The starting design is a 77-residue minibinder that lays its fourth helix along a helical face of the target, a YecA family protein from Nitrincola. All structures and binding effects here are computed estimates, which only experiments could confirm.

Target sequence: MTAEKTLPDLPDFDAIADLMISEGVLTLSPAELHGLMAGQLSAGARFDTDTLLRVLCELMNVDQLVQDEGKLLFASLYHITLAQLLDEDLGFRLLLPDDEQEISQRVDALSSWCSGFLAGFGMYLGEQPMSDALKEGLQDFAEIAQVSTDPDELDDEDESGLLELQEYVRMAALYIFAECNPDVDPDPADKRKQLH

Starting design: SFRERIRGMSVEELFEELERMVREGRPPSAEEFDEFLRQIYRKNADPEAREERPRLVARALKIVLKSRREEIRRLLR

Computed backbone of the complex, before any changes:
């Protein structure tokens, strides 16, 4: 094949979680972090590595990130997220626990992802008017972010509902990104090709 | 199959079909939507048309999100 797509995969959820714990980050999950990054990028934020790490320290409530491997992993997550949001085949994926994990953990992760997205998007949103479809998506993210689960009440029927919610969130994030970043060429002739 | 049904459609016919599916309460599955986008890209493959792809994608997403939102609102009640 002359042009196999080289869209990078997200880092492993547990690897991000372990790194965050080892850096003393106890109040932010990998899903919430990924949501924050996606929200910031969707609002138009484009950080270089130094700025990204500073912003992350503030979000994680730590003075600094210590491990070089960890800094690289966070920077990779950010650039992979942007590359996935730009992908013409809509290869953007949410950073969530494995599909084999308990459904309540997966619901909580999706809720955290939406909460992160709203926070990140709100940090960098300008005074530009928003379409009705964009406002509706943000409203639905706010409702999903408020979902609480009782593990004893979840069953196999809720699996189908969760998958539908996940797909909606994925598509809505892609739409919000596209709406707010109309000038970004998915395959430009400049350095952005190097993000694939 | 869905792929065979839409293969010969123009870009405008593709969007008319997508809107009709949503209007009739039969929004595309994930697989059908992926195939819809592949047809859009095939019909906009030349370099100058590639700049139009993000706008076409946003248009397609807007149409299907409206339908999927109705289901999501029901699930959240």
């Amino acid at each position: 094949m002359t042009a196999e797509k080289t869209l990078p995969d997200l880092p492993d959820f547990d690897a991000i979680a372990d790194l965050m714990i080892s850096e003393g980050v106890l109040t932010l999950s990998p899903a919430e972090l990924h949501g924050l990054m996606a929200g910031q990028l969707s609002a138009g934020a484009r950080f270089d590595t130094d700025t990204l790490l500073r912003v992350l320290c503030e979000l994680m409530n730590v003075d600094q990130l210590v491990q070089d491997e960890g800094k690289l992993l966070f920077a990779s997550l950010y650039h992979i997220t942007l590359a996935q949001l730009l992908d013409e085949d809509l290869g953007f994926r949410l950073l969530l626990p494995d599909d084999e994990q308990e459904i309540s953990q997966r619901v909580d992760a999706l809720s955290s992802w939406c909460s992160g997205f709203l926070a990140g998007f709100g940090m960098y949103l300008g005074e530009q008017p928003m379409s009705d479809a964009l406002k509706e998506g943000l409203q639905d993210f706010a409702e999903i972010a408020q979902v609480s689960t009782d593990p004893d009440e979840l069953d196999d029927e809720d699996e189908s509902g969760l998958l539908e919610l996940q797909e909606y969130v994925r598509m809505a994030a892609l739409y919000i990104f596209a709406e707010c970043n109309p000038d970004v060429d998915p395959d430009p002739a400049d350095k952005r090709k190097q993000l694939h | 199959s869905f792929r065979e049904r839409i293969r010969g459609m123009s870009v405008e016919e593709l969007f008319e079909e997508l809107e009709r599916m949503v209007r009739e309460g039969r929004p595309p599955s994930a697989e059908e939507f992926d195939e819809f986008l592949r047809q859009i890209y095939r019909k906009n493959a030349d370099p100058e048309a590639r700049e139009e792809r993000p706008r076409l994608v946003a248009r397609a997403l807007k149409i299907v999100l409206k339908s999927r939102r109705e289901e999501i609102r029901r699930l959240l009640r």

The binder's L61, V64, L65 and I72 cover a largely hydrophobic patch around target Y168, M171 and Y175. Alongside, binder R69 and R73 form salt bridges with target D140, and R73 also reaches E143. The binder's helix 3 meets the target loop carrying E88 and L90.

## Variant 1: P54Q

P54, in binder helix 4, rests against target P186. Replacing it with glutamine is predicted to boost binding, and the edit is kept. Q54 hydrogen-bonds to the backbone of target N181 and touches P182. Glutamine offers a hydrogen-bond donor that proline lacks, and it may also suit the helix better.

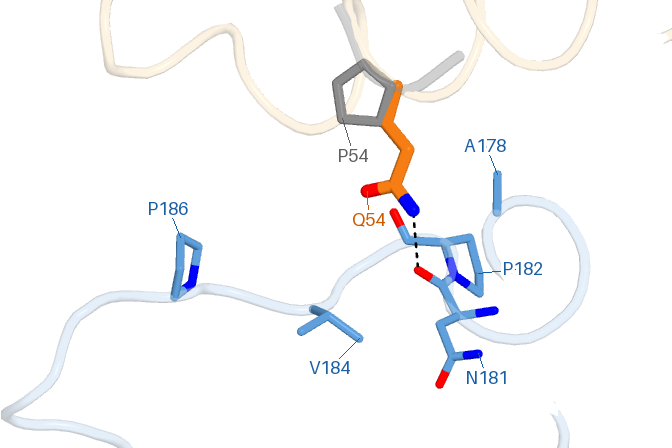
P54Q near target N181, P182 and P186, with the old side chain gray, the new one orange and target residues blue. Here and below, any dashes link polar atoms that lie close in one sampled model; the discussion ignores those that don't recur across predictions.

## Variant 2: E51L and V57F

In helix 4, E51 grazes target P182 and D183, while V57 touches target L90. With both edits, predicted affinity falls, so neither is kept. L51 lies against target D183 and F57 against E88. Placing hydrophobic groups beside carboxylates may be costly, though either edit could be responsible.

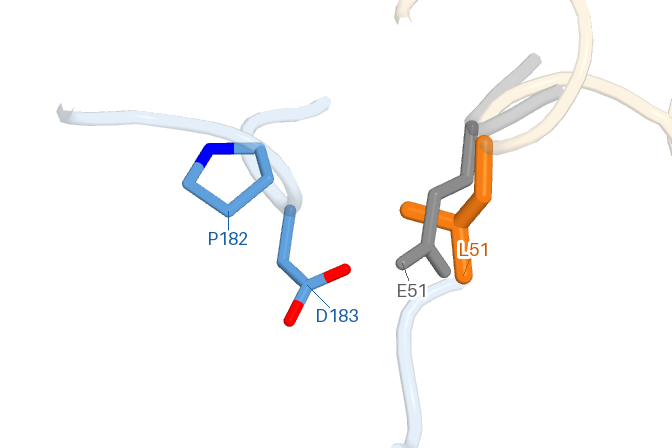
E51L beside target P182 and D183.

## Variant 3: K62M and L65F

Binder K62 contacts target A133 and Y175, and L65 nestles among Y168, M171, A172 and Y175. This variant is far less likely to bind, by the model, and is dropped. No reliable bound arrangement emerges, so there are no new contacts to interpret. Phenylalanine might fit the leucine's site poorly, but its effect is not isolated.

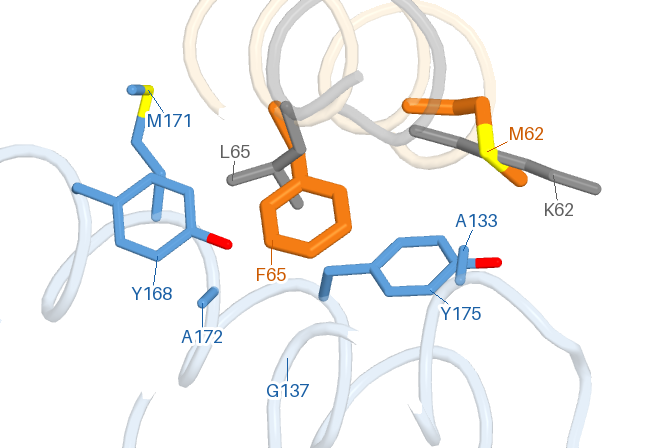
K62M and L65F with target A133, Y168, M171, A172 and Y175.

## Variant 4: K62E and V64Y

K62, against target A133 and Y175, now changes together with its helix 4 neighbour V64, which touches target M171. Predicted affinity rises, and both edits join Q54 in the best design so far. The new side chains keep the same partners, while binder A30, F33 and D34 gain contacts with target E167, M171 and L90, respectively. Tyrosine may cover M171 more fully and help seat helix 3, but the credit belongs to the pair.

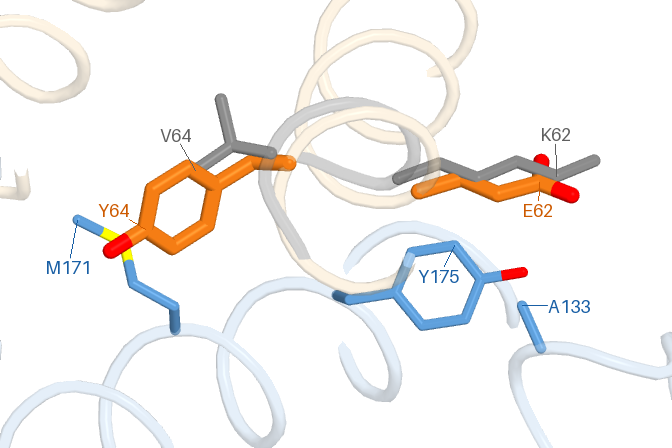
K62E and V64Y with target A133, M171 and Y175.

## Variant 5: R68M

In the best design so far, R68 of helix 4 leans on target Y168. Methionine here is predicted to diminish binding, so arginine stays. M68 touches target E167 and Y168, but binder A30 and D34 lose packing contacts. Removing a positive charge beside an acidic surface plausibly contributes.

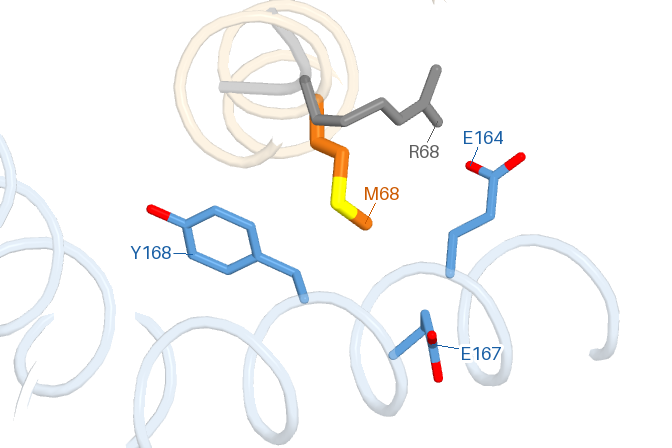
R68M near target E164, E167 and Y168.

## Variant 6: L75Y

Near the binder's C-terminus, L75 touches target G161 and E164. Tyrosine leaves predicted affinity about level and is not adopted. It keeps both contacts and adds a hydrogen bond to E164, which may do little more than replace bonds to water.

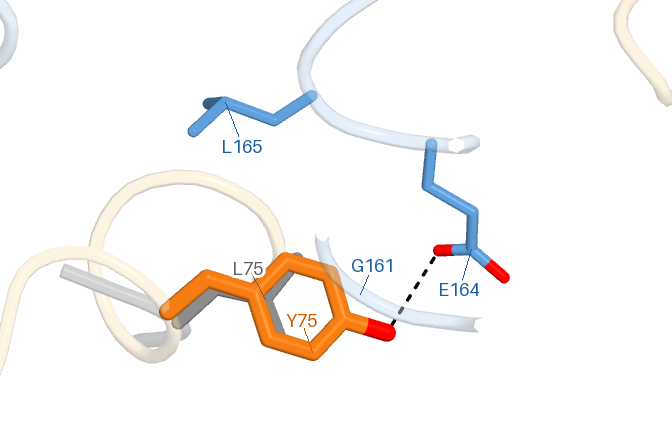
L75Y with target G161, E164 and L165.

## Variant 7: L75F

The same leucine, against target G161 and E164, becomes phenylalanine. By the model, this variant is about as likely to bind, and L75 remains. The ring contacts target G161 and L165. Taken with tyrosine, this suggests a tolerant edge position where extra bulk earns little.

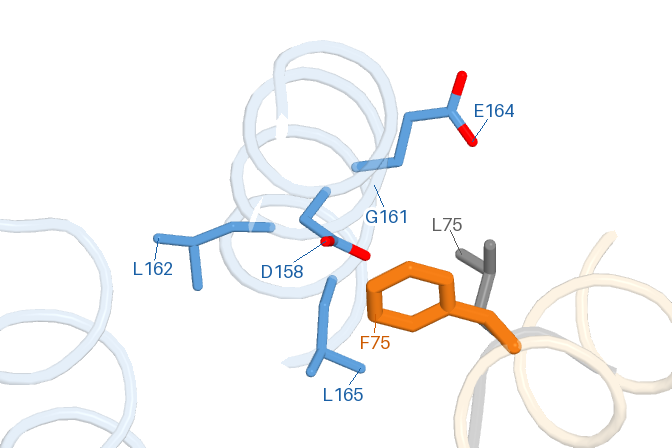
L75F with target G161, E164 and L165.

## Variant 8: L65N

Binder L65, surrounded by target Y168, M171, A172 and Y175, now changes alone. Predicted affinity falls sharply, and leucine is retained. N65 touches M171 and hydrogen-bonds to its backbone but gives up the other partners. Asparagine is close to leucine in size, so the likely problem is a polar amide where hydrophobic packing is needed.

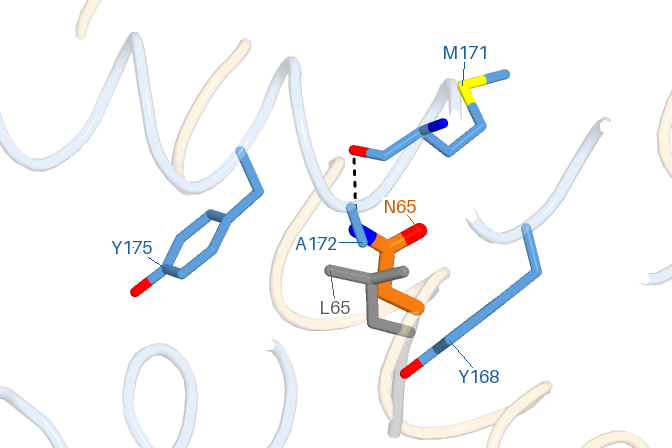
L65N among target Y168, M171, A172 and Y175.

## Variant 9: R38V and R53H

R38 in helix 3 only brushes target D89 and L90, while R53 in helix 4 forms a salt bridge with target E88. Together the edits are predicted to diminish binding and are set aside. V38 makes only glancing contact with E88 and D89, and H53 has no consistent partner. Losing positive charge near this acidic loop is a reasonable explanation.

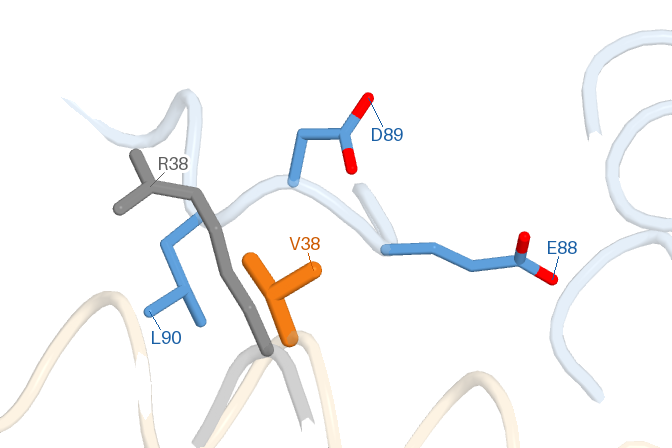
R38V beside target E88, D89 and L90.

## Variant 10: D34Y

D34 in helix 3 touches target L90 and forms a salt bridge with R170, while sitting near the like-charged E167. The model rates the tyrosine variant less likely to bind, so aspartate stays. Y34 contacts target L90 and M171 and hydrogen-bonds to E167 and R170. These additions look attractive, but perhaps cannot repay the lost salt bridge.

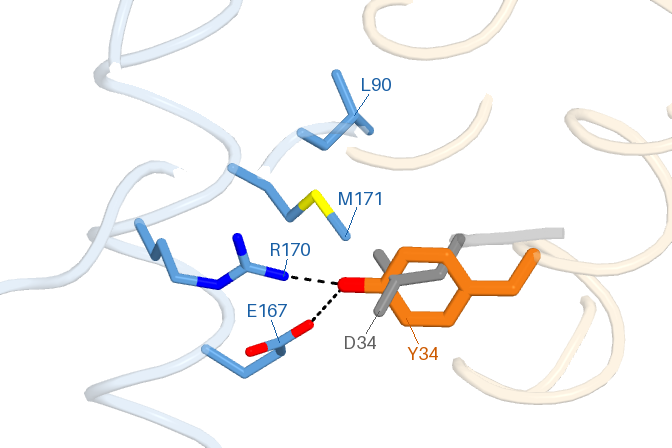
D34Y with target L90, E167, R170 and M171.

## Variant 11: I72L

I72 in helix 4 sits against target E164, L165 and Y168. Its isomer leucine is predicted to diminish binding greatly and is rejected. L72 keeps L165 and Y168 but trades E164 for D140. That modest shift hardly explains so large a loss; the site may depend on isoleucine's particular branching.

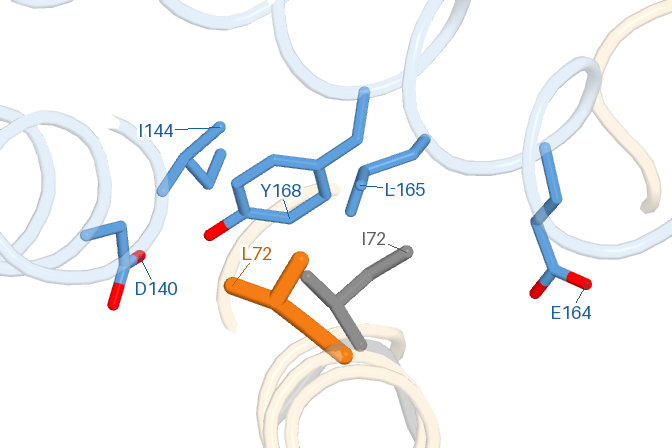
I72L with target D140, E164, L165 and Y168.

## Variant 12: F33A

F33 in helix 3 lies against target M171. With alanine, predicted affinity rises, giving a new best design so far. A33 scarcely reaches M171, but binder R38 now packs against target D89, and binder Y41 against L90. Removing the ring may let helix 3 settle closer to the loop.

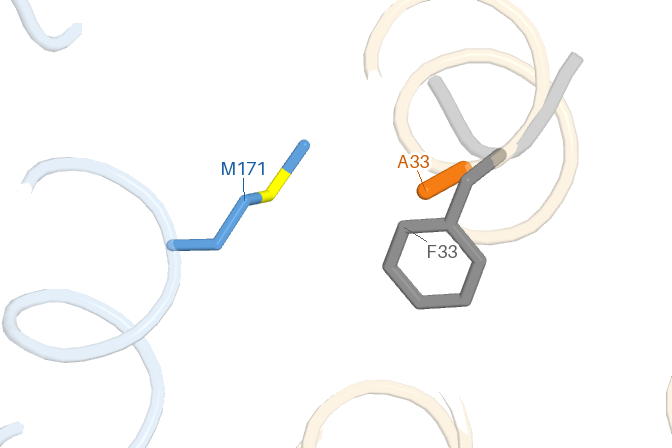
F33A beside target M171.

## Variant 13: A30S and R50K

A30 in helix 3 touches target E167, and R50 in helix 4 skims target P182 and V184. Predicted affinity is essentially unchanged, and neither edit is carried forward. S30 adds a hydrogen bond to E167, while K50 stays at the fringe near P182. Both conservative edits seem tolerated, although opposing effects could cancel.

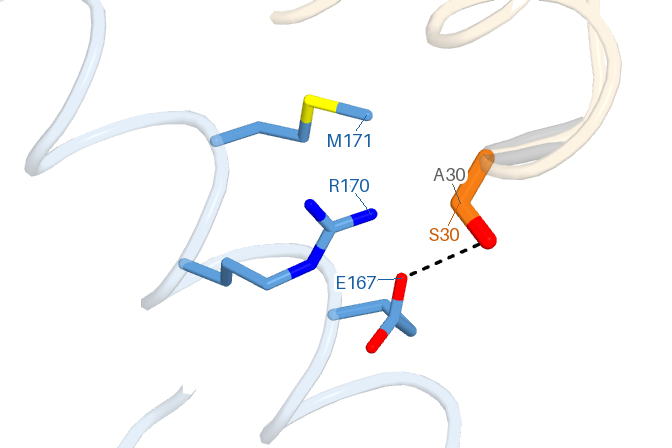
A30S near target E167, R170 and M171.

## Variant 14: R53N

Binder R53, the salt-bridge partner of target E88, becomes asparagine. The variant is about equally likely to bind, by the model, and R53 stays. N53 has no lasting target contact, while binder R50 gains packing and a backbone hydrogen bond with target L86. Either the bridge matters little or R50 compensates, which cautions against blaming R53H alone in variant 9.

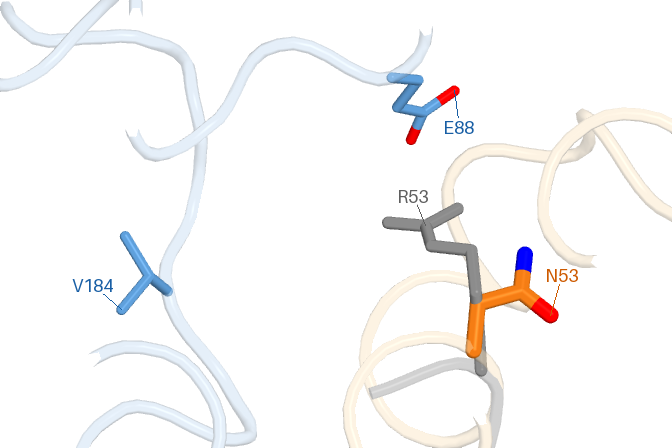
R53N with target E88 and V184.

## Variant 15: A33L and Q54P

Binder A33 hardly reaches target M171, and Q54 rests on target P182 and V184. Predicted affinity falls steeply with the two edits, and both are discarded. L33 presses on M171, P54 only grazes P182, and binder R38 and Y41 lose their packing on target D89 and L90. This fits variants 1 and 12, suggesting that bulk at 33 and proline at 54 may both contribute.

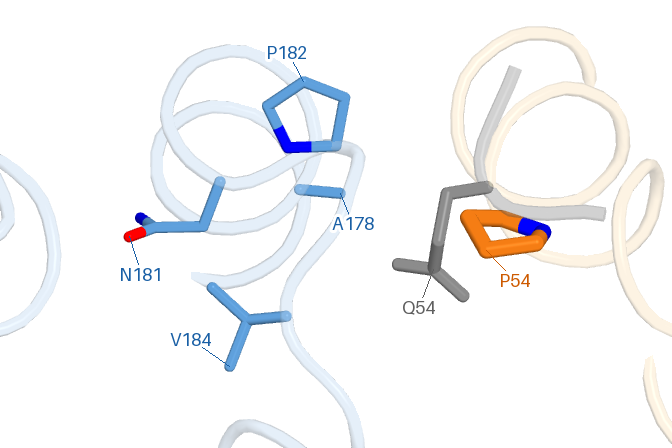
Q54P with target A178, N181, P182 and V184.

## The final design

The best design overall is variant 12, carrying F33A, P54Q, K62E and V64Y. By the model, it is far more likely to bind than the start, and its interface is confidently predicted.

Final sequence: SFRERIRGMSVEELFEELERMVREGRPPSAEEADEFLRQIYRKNADPEAREERQRLVARALEIYLKSRREEIRRLLR

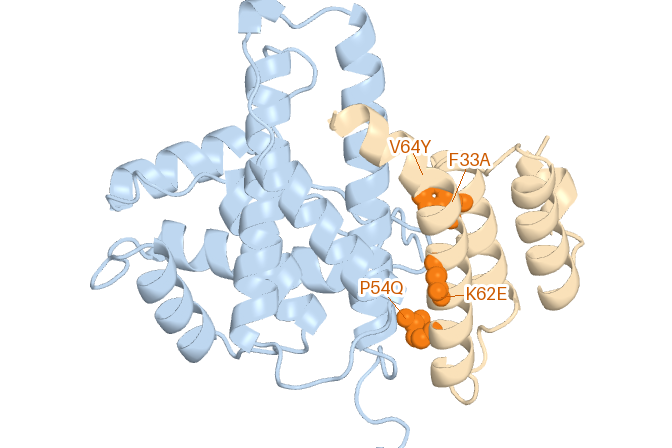
The final complex, with the target pale blue, the binder pale orange and side chains that differ from the start as orange spheres.

The predictions favor a hydrophobic face on binder helix 4, with L61, Y64, L65, I72 and L76 covering the target surface around L165, Y168, M171 and Y175. Leucine at 65 and isoleucine at 72 appear especially important, whereas position 75 accepts leucine or an aromatic ring. Glutamine is preferred to proline at 54, and E62 and Y64 are supported as a pair.

Around this core, the favored design matches charges: binder D34 with target R170, R38 and R42 with target D89, and R69 and R73 with target E136, D140 and E143, though not all were tested. The predictions also favor arginine at binder position 68 and a small residue at 33. They argue against a polar amide at 65, altered branching at 72, bulk at 33 or 34, and removing both R38 and R53 from beside the target's acidic loop.